The target is the phosphocarrier protein HPr from Halanaerobiaceae.

Target sequence: MKHLQQQVVEIRNKTGIHARSASTLVQKANSFYSEISLVYEGKEADAKSILAVMSLGIDYGREVVVKAEGEDEEFAIKTLTEFINDLEDGE

Starting nanobody, numbered sequentially along its chain: QVQLQESGGGLVQAGGSLRLSCAVSGISMWKLDMYWYRQAPGKQRELVAIITKYNKQIYADSAKGRFTISRDNTKNTVYLQMDNLKPEDTAVYYCNAALGARDYWGQGTQVTVSS

Backbone model:
Amino acid sequence: MKHLQQQVVEIRNKTGIHARSASTLVQKANSFYSEISLVYEGKEADAKSILAVMSLGIDYGREVVVKAEGEDEEFAIKTLTEFINDLEDGE
Amino acid sequence: QVQLQESGGGLVQAGGSLRLSCAVSGISMWKLDMYWYRQAPGKQRELVAIITKYNKQIYADSAKGRFTISRDNTKNTVYLQMDNLKPEDTAVYYCNAALGARDYWGQGTQVTVSS
């Protein structure tokens, strides 16, 4: 039986996940042992790759799925979800 | 302009305790999510604990029950109390602050736990 491995997160900040926020998200994702991916509008990207994450073009008012599988998957999901939820407008 | 400075590291015997501090300057800490990371030689940097700007604490499994993260916004300082230390806790510990997408790092403090 698998643990909780994914969480849907709504993008509430007006700028979405852009170059600076994407860079920070990738840096935090790289601190986990789990495999981590983002699913956005049918596309899946390795959350540990800046190029992959930036290619998604994650934008305001849409949803992203954060997926994690590995020994620290629950901690990874909670951390990255909190990061995305704490993004503020004008970043 | 924003600086994070860790202190409190050192050599301690297994079973012992250390309290790490991270002093934040150049920005008031009340808006910041604060993180402690660690990195052992030859290992990837790993997140240990988080305390959000709303004072919510989140821990890695390796830290639960032994480590306590706390903050004092009036002193612009975050702490990591580490109890029942094990040799596996040996690492450079880094303080990290986040303000939304903005990300600030300290230079690290060495913690060495001898058996």

Every structure and binding outcome described here comes from computation rather than experiment.

## Candidate 1: I50N+K53F

The starting nanobody is the initial baseline, the best design so far against which a candidate is judged. It cannot be placed reliably on HPr, so its CDR2 residues I50 and K53 have no assignable partners. With I50N+K53F, the nanobody is predicted to be a poorer binder than the baseline. Its placement stays uncertain, and the effects of the two edits cannot be separated.

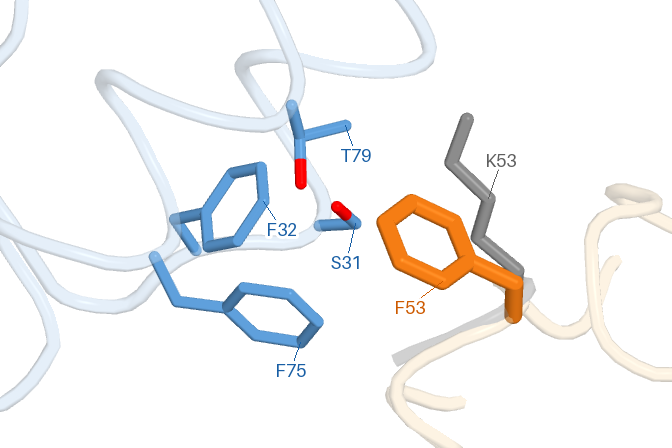
K53F near target S31, F32, F75 and T79, with the old binder overlaid on the new pose, the old side chain in gray, the new in orange and target residues in blue. Only one of the repeated predictions is pictured each time, with dashes for its possible hydrogen bonds; the text goes by what most predictions agree on, which may be fewer bonds.

## Candidate 2: G100S

G100S gives a small polar side chain to a CDR3 glycine whose contacts are unknown. By the model's reckoning, this variant binds more weakly than the baseline. No dependable contacts emerge, though the loop may need glycine's backbone freedom.

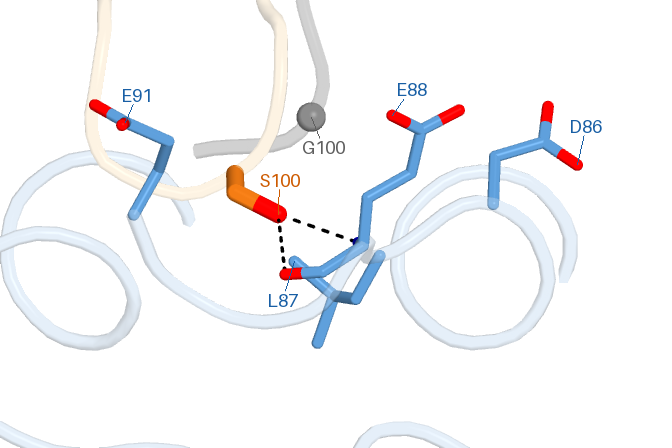
G100S in the binder, with target D86, L87, E88 and E91.

## Candidate 3: D103L

D103L replaces a CDR3 aspartate, also without established partners, with a hydrophobic residue of similar shape. The modelled interface is plausibly less stable than the baseline's. The binding mode remains unresolved, so a preference for an acidic side chain here is only a conjecture.

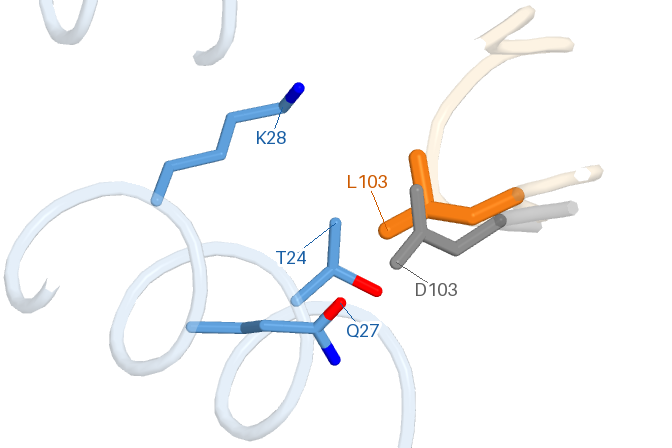
D103L in the binder, with target T24, Q27 and K28.

## Candidate 4: K53F+R102H

K53F+R102H substitutes rings for two basic residues in CDR2 and CDR3, neither with defined contacts. The pair makes predicted binding weaker, and the complex is still ill defined. K53F has now appeared in two unfavorable pairs, but neither isolates its effect.

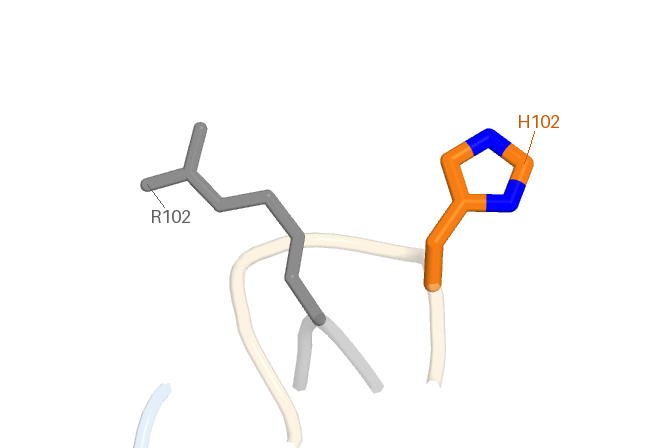
R102H, with the old binder overlaid on the new pose and no target residue near enough to draw.

## Candidate 5: G100F

G100F puts a large aromatic group on the CDR3 glycine, whose position against HPr is uncertain. In the computational screen, the edit is predicted to weaken binding. No trustworthy contacts account for this, but the similar result with serine suggests that bulk alone is not the cause.

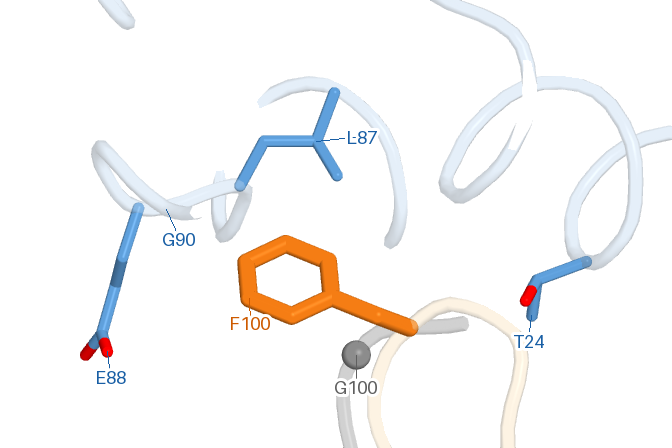
G100F near target T24, L87, E88 and G90, with the old binder overlaid on the new pose.

## Candidate 6: G100H

G100H replaces the same glycine with a polar ring capable of hydrogen bonding. Its computed effect on binding is negative. The histidine has no identifiable partner, and its polarity apparently does not make up for the loss of glycine.

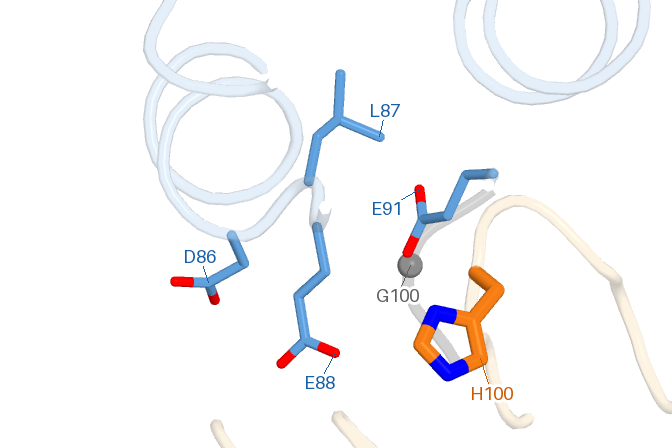
G100H in the binder, with target D86, L87, E88 and E91.

## Candidate 7: R102G

R102G removes the whole side chain of a CDR3 arginine with undetermined contacts. The prediction is a poorer binder than the baseline. Without a credible complex, the loss of charge, the loss of bulk and added loop flexibility cannot be told apart.

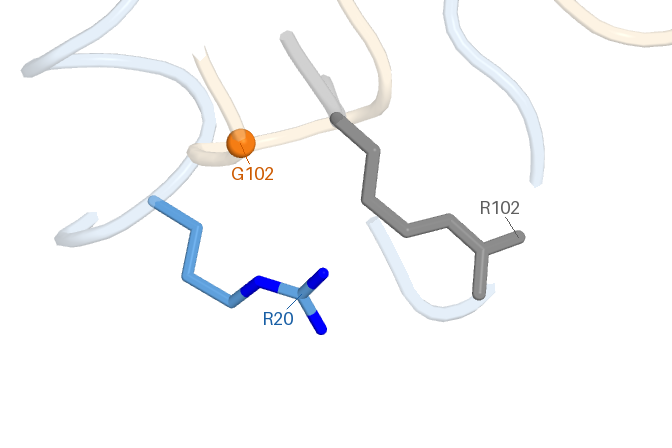
R102G in the binder, with target R20.

## Candidate 8: G100N

G100N exchanges the unplaced glycine for asparagine, which often tolerates backbone angles typical of glycine. The model rates this variant a weaker binder than the baseline, again without settling its orientation. Serine, phenylalanine, histidine and asparagine all fare worse, suggesting that the starting loop is best served by having no side chain here.

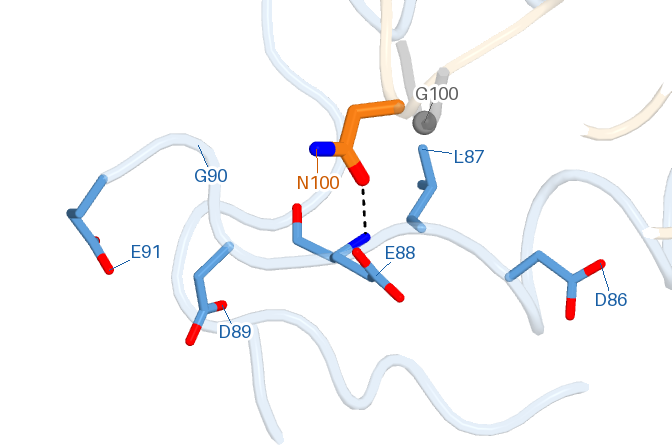
G100N in the binder, with the target stretch from D86 to E91.

## Candidate 9: Y35L+K56S

Y35L+K56S removes an aromatic ring from CDR1 and a positive charge from CDR2, at positions with no known partners. The interface after these edits is expected to be less stable. The structure is too uncertain to explain why, and either edit could be responsible.

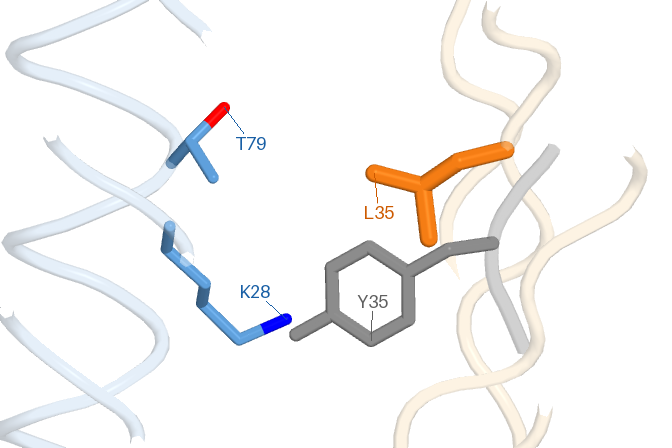
Y35L in the binder, with target K28 and T79.

## Candidate 10: Y35F

Y35F removes only the hydroxyl of the CDR1 tyrosine, whose contacts are unresolved. This makes modelled binding weaker. No partner can be assigned to the phenylalanine, but so conservative a change implies that the hydroxyl matters, either at the interface or within the nanobody.

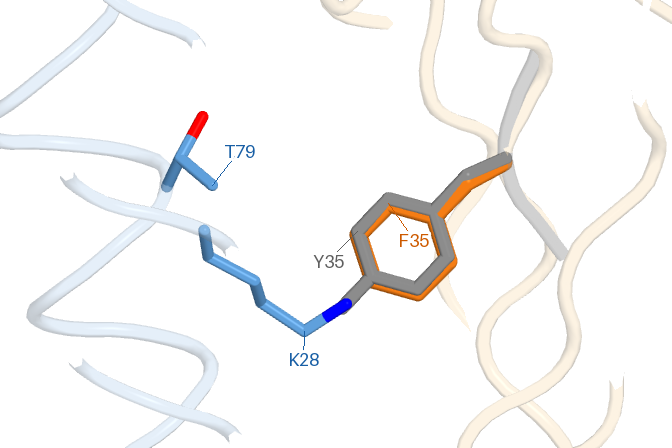
Y35F in the binder, with target K28 and T79.

## Candidate 11: Y35Q

Y35Q gives up the same tyrosine's ring while retaining a capacity for hydrogen bonding. The screen predicts weaker binding and yields no reliable geometry. Taken with the other substitutions at this position, the result suggests that the ring and hydroxyl are useful together. The starting nanobody remains the baseline.

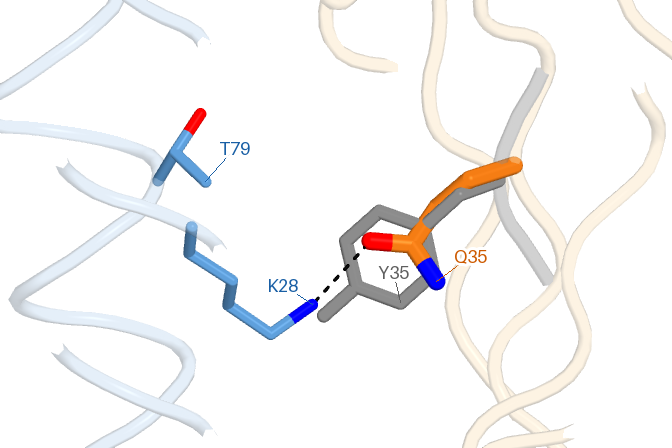
Y35Q in the binder, with target K28 and T79.

## Candidate 12: T52L

T52L replaces a small, polar CDR2 residue of undefined contacts with a larger hydrophobic one. The predicted effect on binding is positive. The nanobody can now be placed on HPr, with L52 resting against target E82. Leucine may cover the nonpolar stem of that glutamate, or help the loop adopt a shape that fits the helix. T52L is carried forward into the baseline.

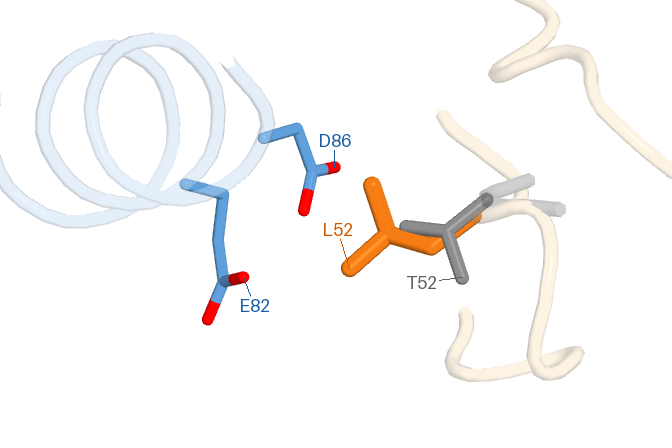
T52L in the binder, with target E82 and D86.

## Candidate 13: R102N

In the new baseline, binder R102 lies close to target R20, bringing two positive charges together. R102N makes the side chain shorter and neutral. The computed result is likely a poorer binder than the baseline.

N102 only grazes target R20, while binder K53 gains a salt bridge with target D86. Less repulsion and a new ion pair would ordinarily help, so these contacts do not explain the outcome. As with R102G, the loss of a large side chain may be what counts.

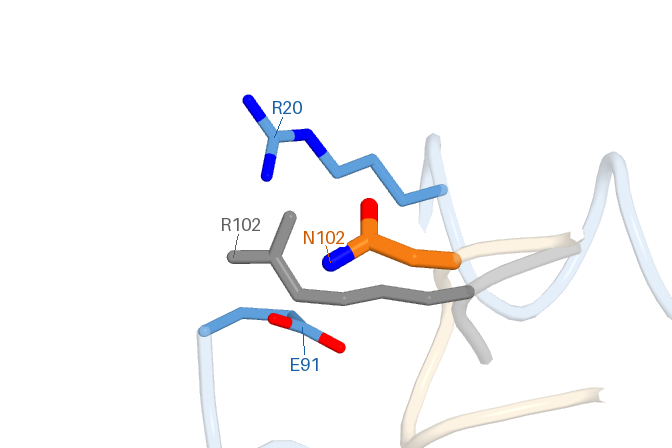
R102N in the binder, with target R20 and E91.

## Candidate 14: D103E

Binder D103 sits against target T24 and forms a salt bridge with target K28. D103E keeps the charge and lengthens the side chain by one methylene group. By the model's reckoning, the variant is a far stronger binder than the baseline.

E103 hydrogen-bonds to target Q27 in place of the former contacts, and binder N96 loses its hydrogen bond to target K28. Meanwhile, the binder's framework residue L47 gains a backbone-to-backbone hydrogen bond with target S31, and its R102 packs against target R20. The longer reach plausibly lets the nanobody settle into a better overall fit, outweighing the lost salt bridge. D103E joins T52L in the baseline.

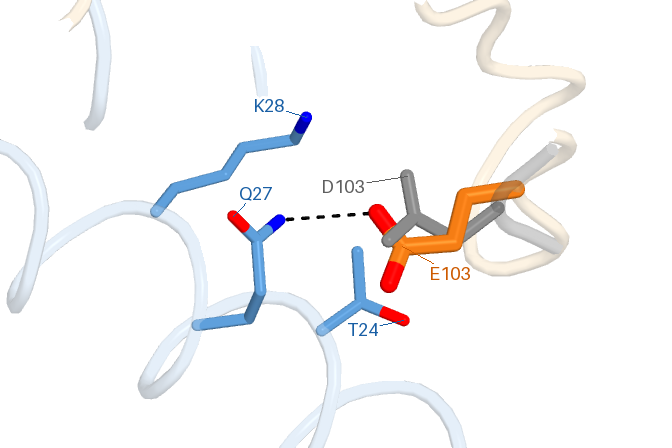
D103E in the binder, with target T24, Q27 and K28.

## Candidate 15: W30S

W30S replaces a bulky CDR1 tryptophan that makes no persistent contact with HPr. The modelled interface is plausibly more stable after the edit. Serine makes no lasting contact either, so direct interactions do not explain the gain, although an effect on loop conformation is possible. W30S is retained in the baseline.

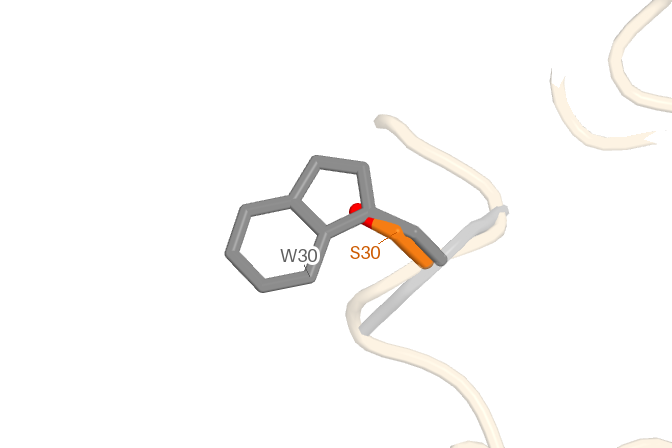
W30S in the binder, with no target residue near enough to draw.

## Candidate 16: D33S+I50Y

Binder D33, in CDR1, lies near the similarly charged target D86, while I50, in CDR2, packs against target F75 and T79. D33S+I50Y neutralizes the first position and gives the second a hydroxyl-bearing ring. Together the edits make predicted binding stronger.

S33 only brushes target D86, and Y50 preserves the packing while adding hydrogen bonds to target T79 and E82. In the binder's framework, Y37 gains a hydrogen bond to target Q27, and Q44 gains one to the backbone of target N30. However, binder K56 now approaches the like charge of target K78, and L52 no longer rests on target E82. Relief of acidic repulsion and the added hydrogen bonds could both contribute, so neither edit can be credited alone. Both are carried forward.

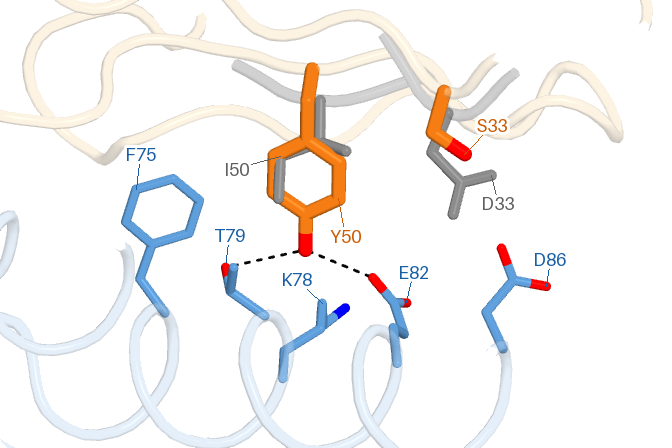
D33S+I50Y in the binder, with target F75, K78, T79, E82 and D86.

## Candidate 17: R102Y

Binder R102 packs against target R20 despite their shared charge, and R102Y substitutes a large neutral ring. In the computational screen, the edit is predicted to leave binding about the same. Y102 lies against both R20 and E91 of the target. Since glycine and asparagine fare worse, albeit on earlier baselines, size may matter more than charge here. The baseline keeps R102.

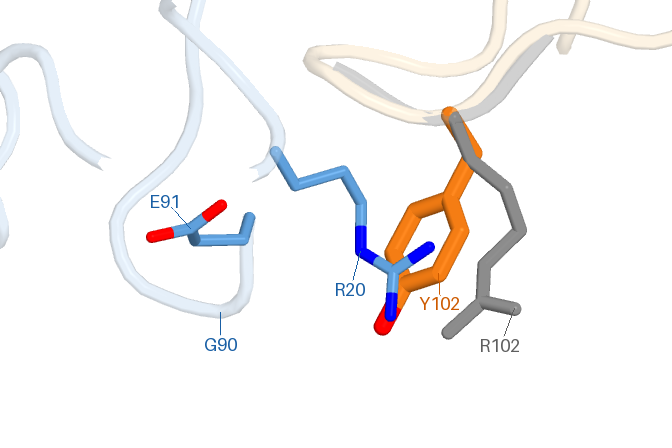
R102Y in the binder, with target R20, G90 and E91.

## The resulting design and what HPr favors

The best design overall is W30S+D33S+I50Y+T52L+D103E, which has a confidently modelled interface and is predicted to bind far better than the starting nanobody.

Final sequence: QVQLQESGGGLVQAGGSLRLSCAVSGISMSKLSMYWYRQAPGKQRELVAYILKYNKQIYADSAKGRFTISRDNTKNTVYLQMDNLKPEDTAVYYCNAALGAREYWGQGTQVTVSS

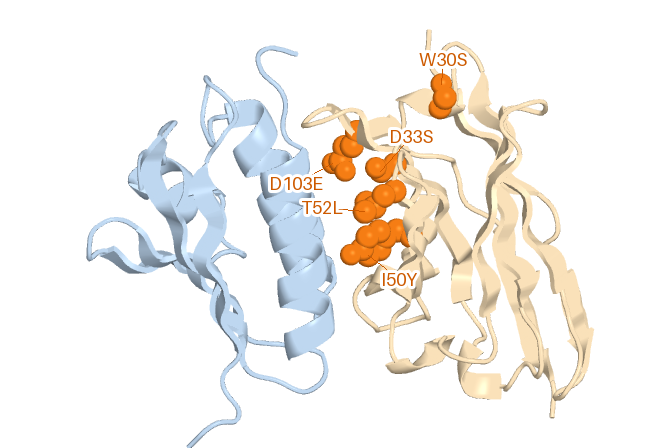
The final complex, with the target in pale blue, the binder in pale orange and the side chains that differ from the start as orange spheres.

The predictions favor a binder that engages two helical stretches of HPr with both its loops and its framework. Along the stretch from target R20 to S31, they prefer glutamate to aspartate at binder position 103, where it reaches target Q27 and packs against T24. The binder's aromatic Y37 and W105 also meet target Q27, and Y35 lies against target K28. The small A101 fits against target R20 and S21 and hydrogen-bonds to T24 through its backbone, while position 102 appears to need a large residue such as arginine or tyrosine. In the framework, L47 pairs with the backbone of target S31, and the polar Q44 and E46 engage the region around target Y33.

Along the other stretch, target F75 is covered by the binder's nonpolar L47, I58 and A60 and by the ring of Y50, whose hydroxyl suits the neighboring target T79 and E82. Near the acidic target D86 and E88, the favored design has a neutral serine at position 33, tested only together with Y50, and a lysine at 53 that forms salt bridges with both. Leucine at 52 and serine at 30 are also favored, although neither holds a steady contact in the final complex.

The predictions argue against shrinking binder residue 102. They also disfavor replacing G100 or Y35 and placing leucine at 103, though that evidence comes from a starting design with an uncertain binding mode. Charge pairing alone is a poor guide on this surface: removing a repulsion need not help, and a large predicted gain can accompany the loss of a salt bridge.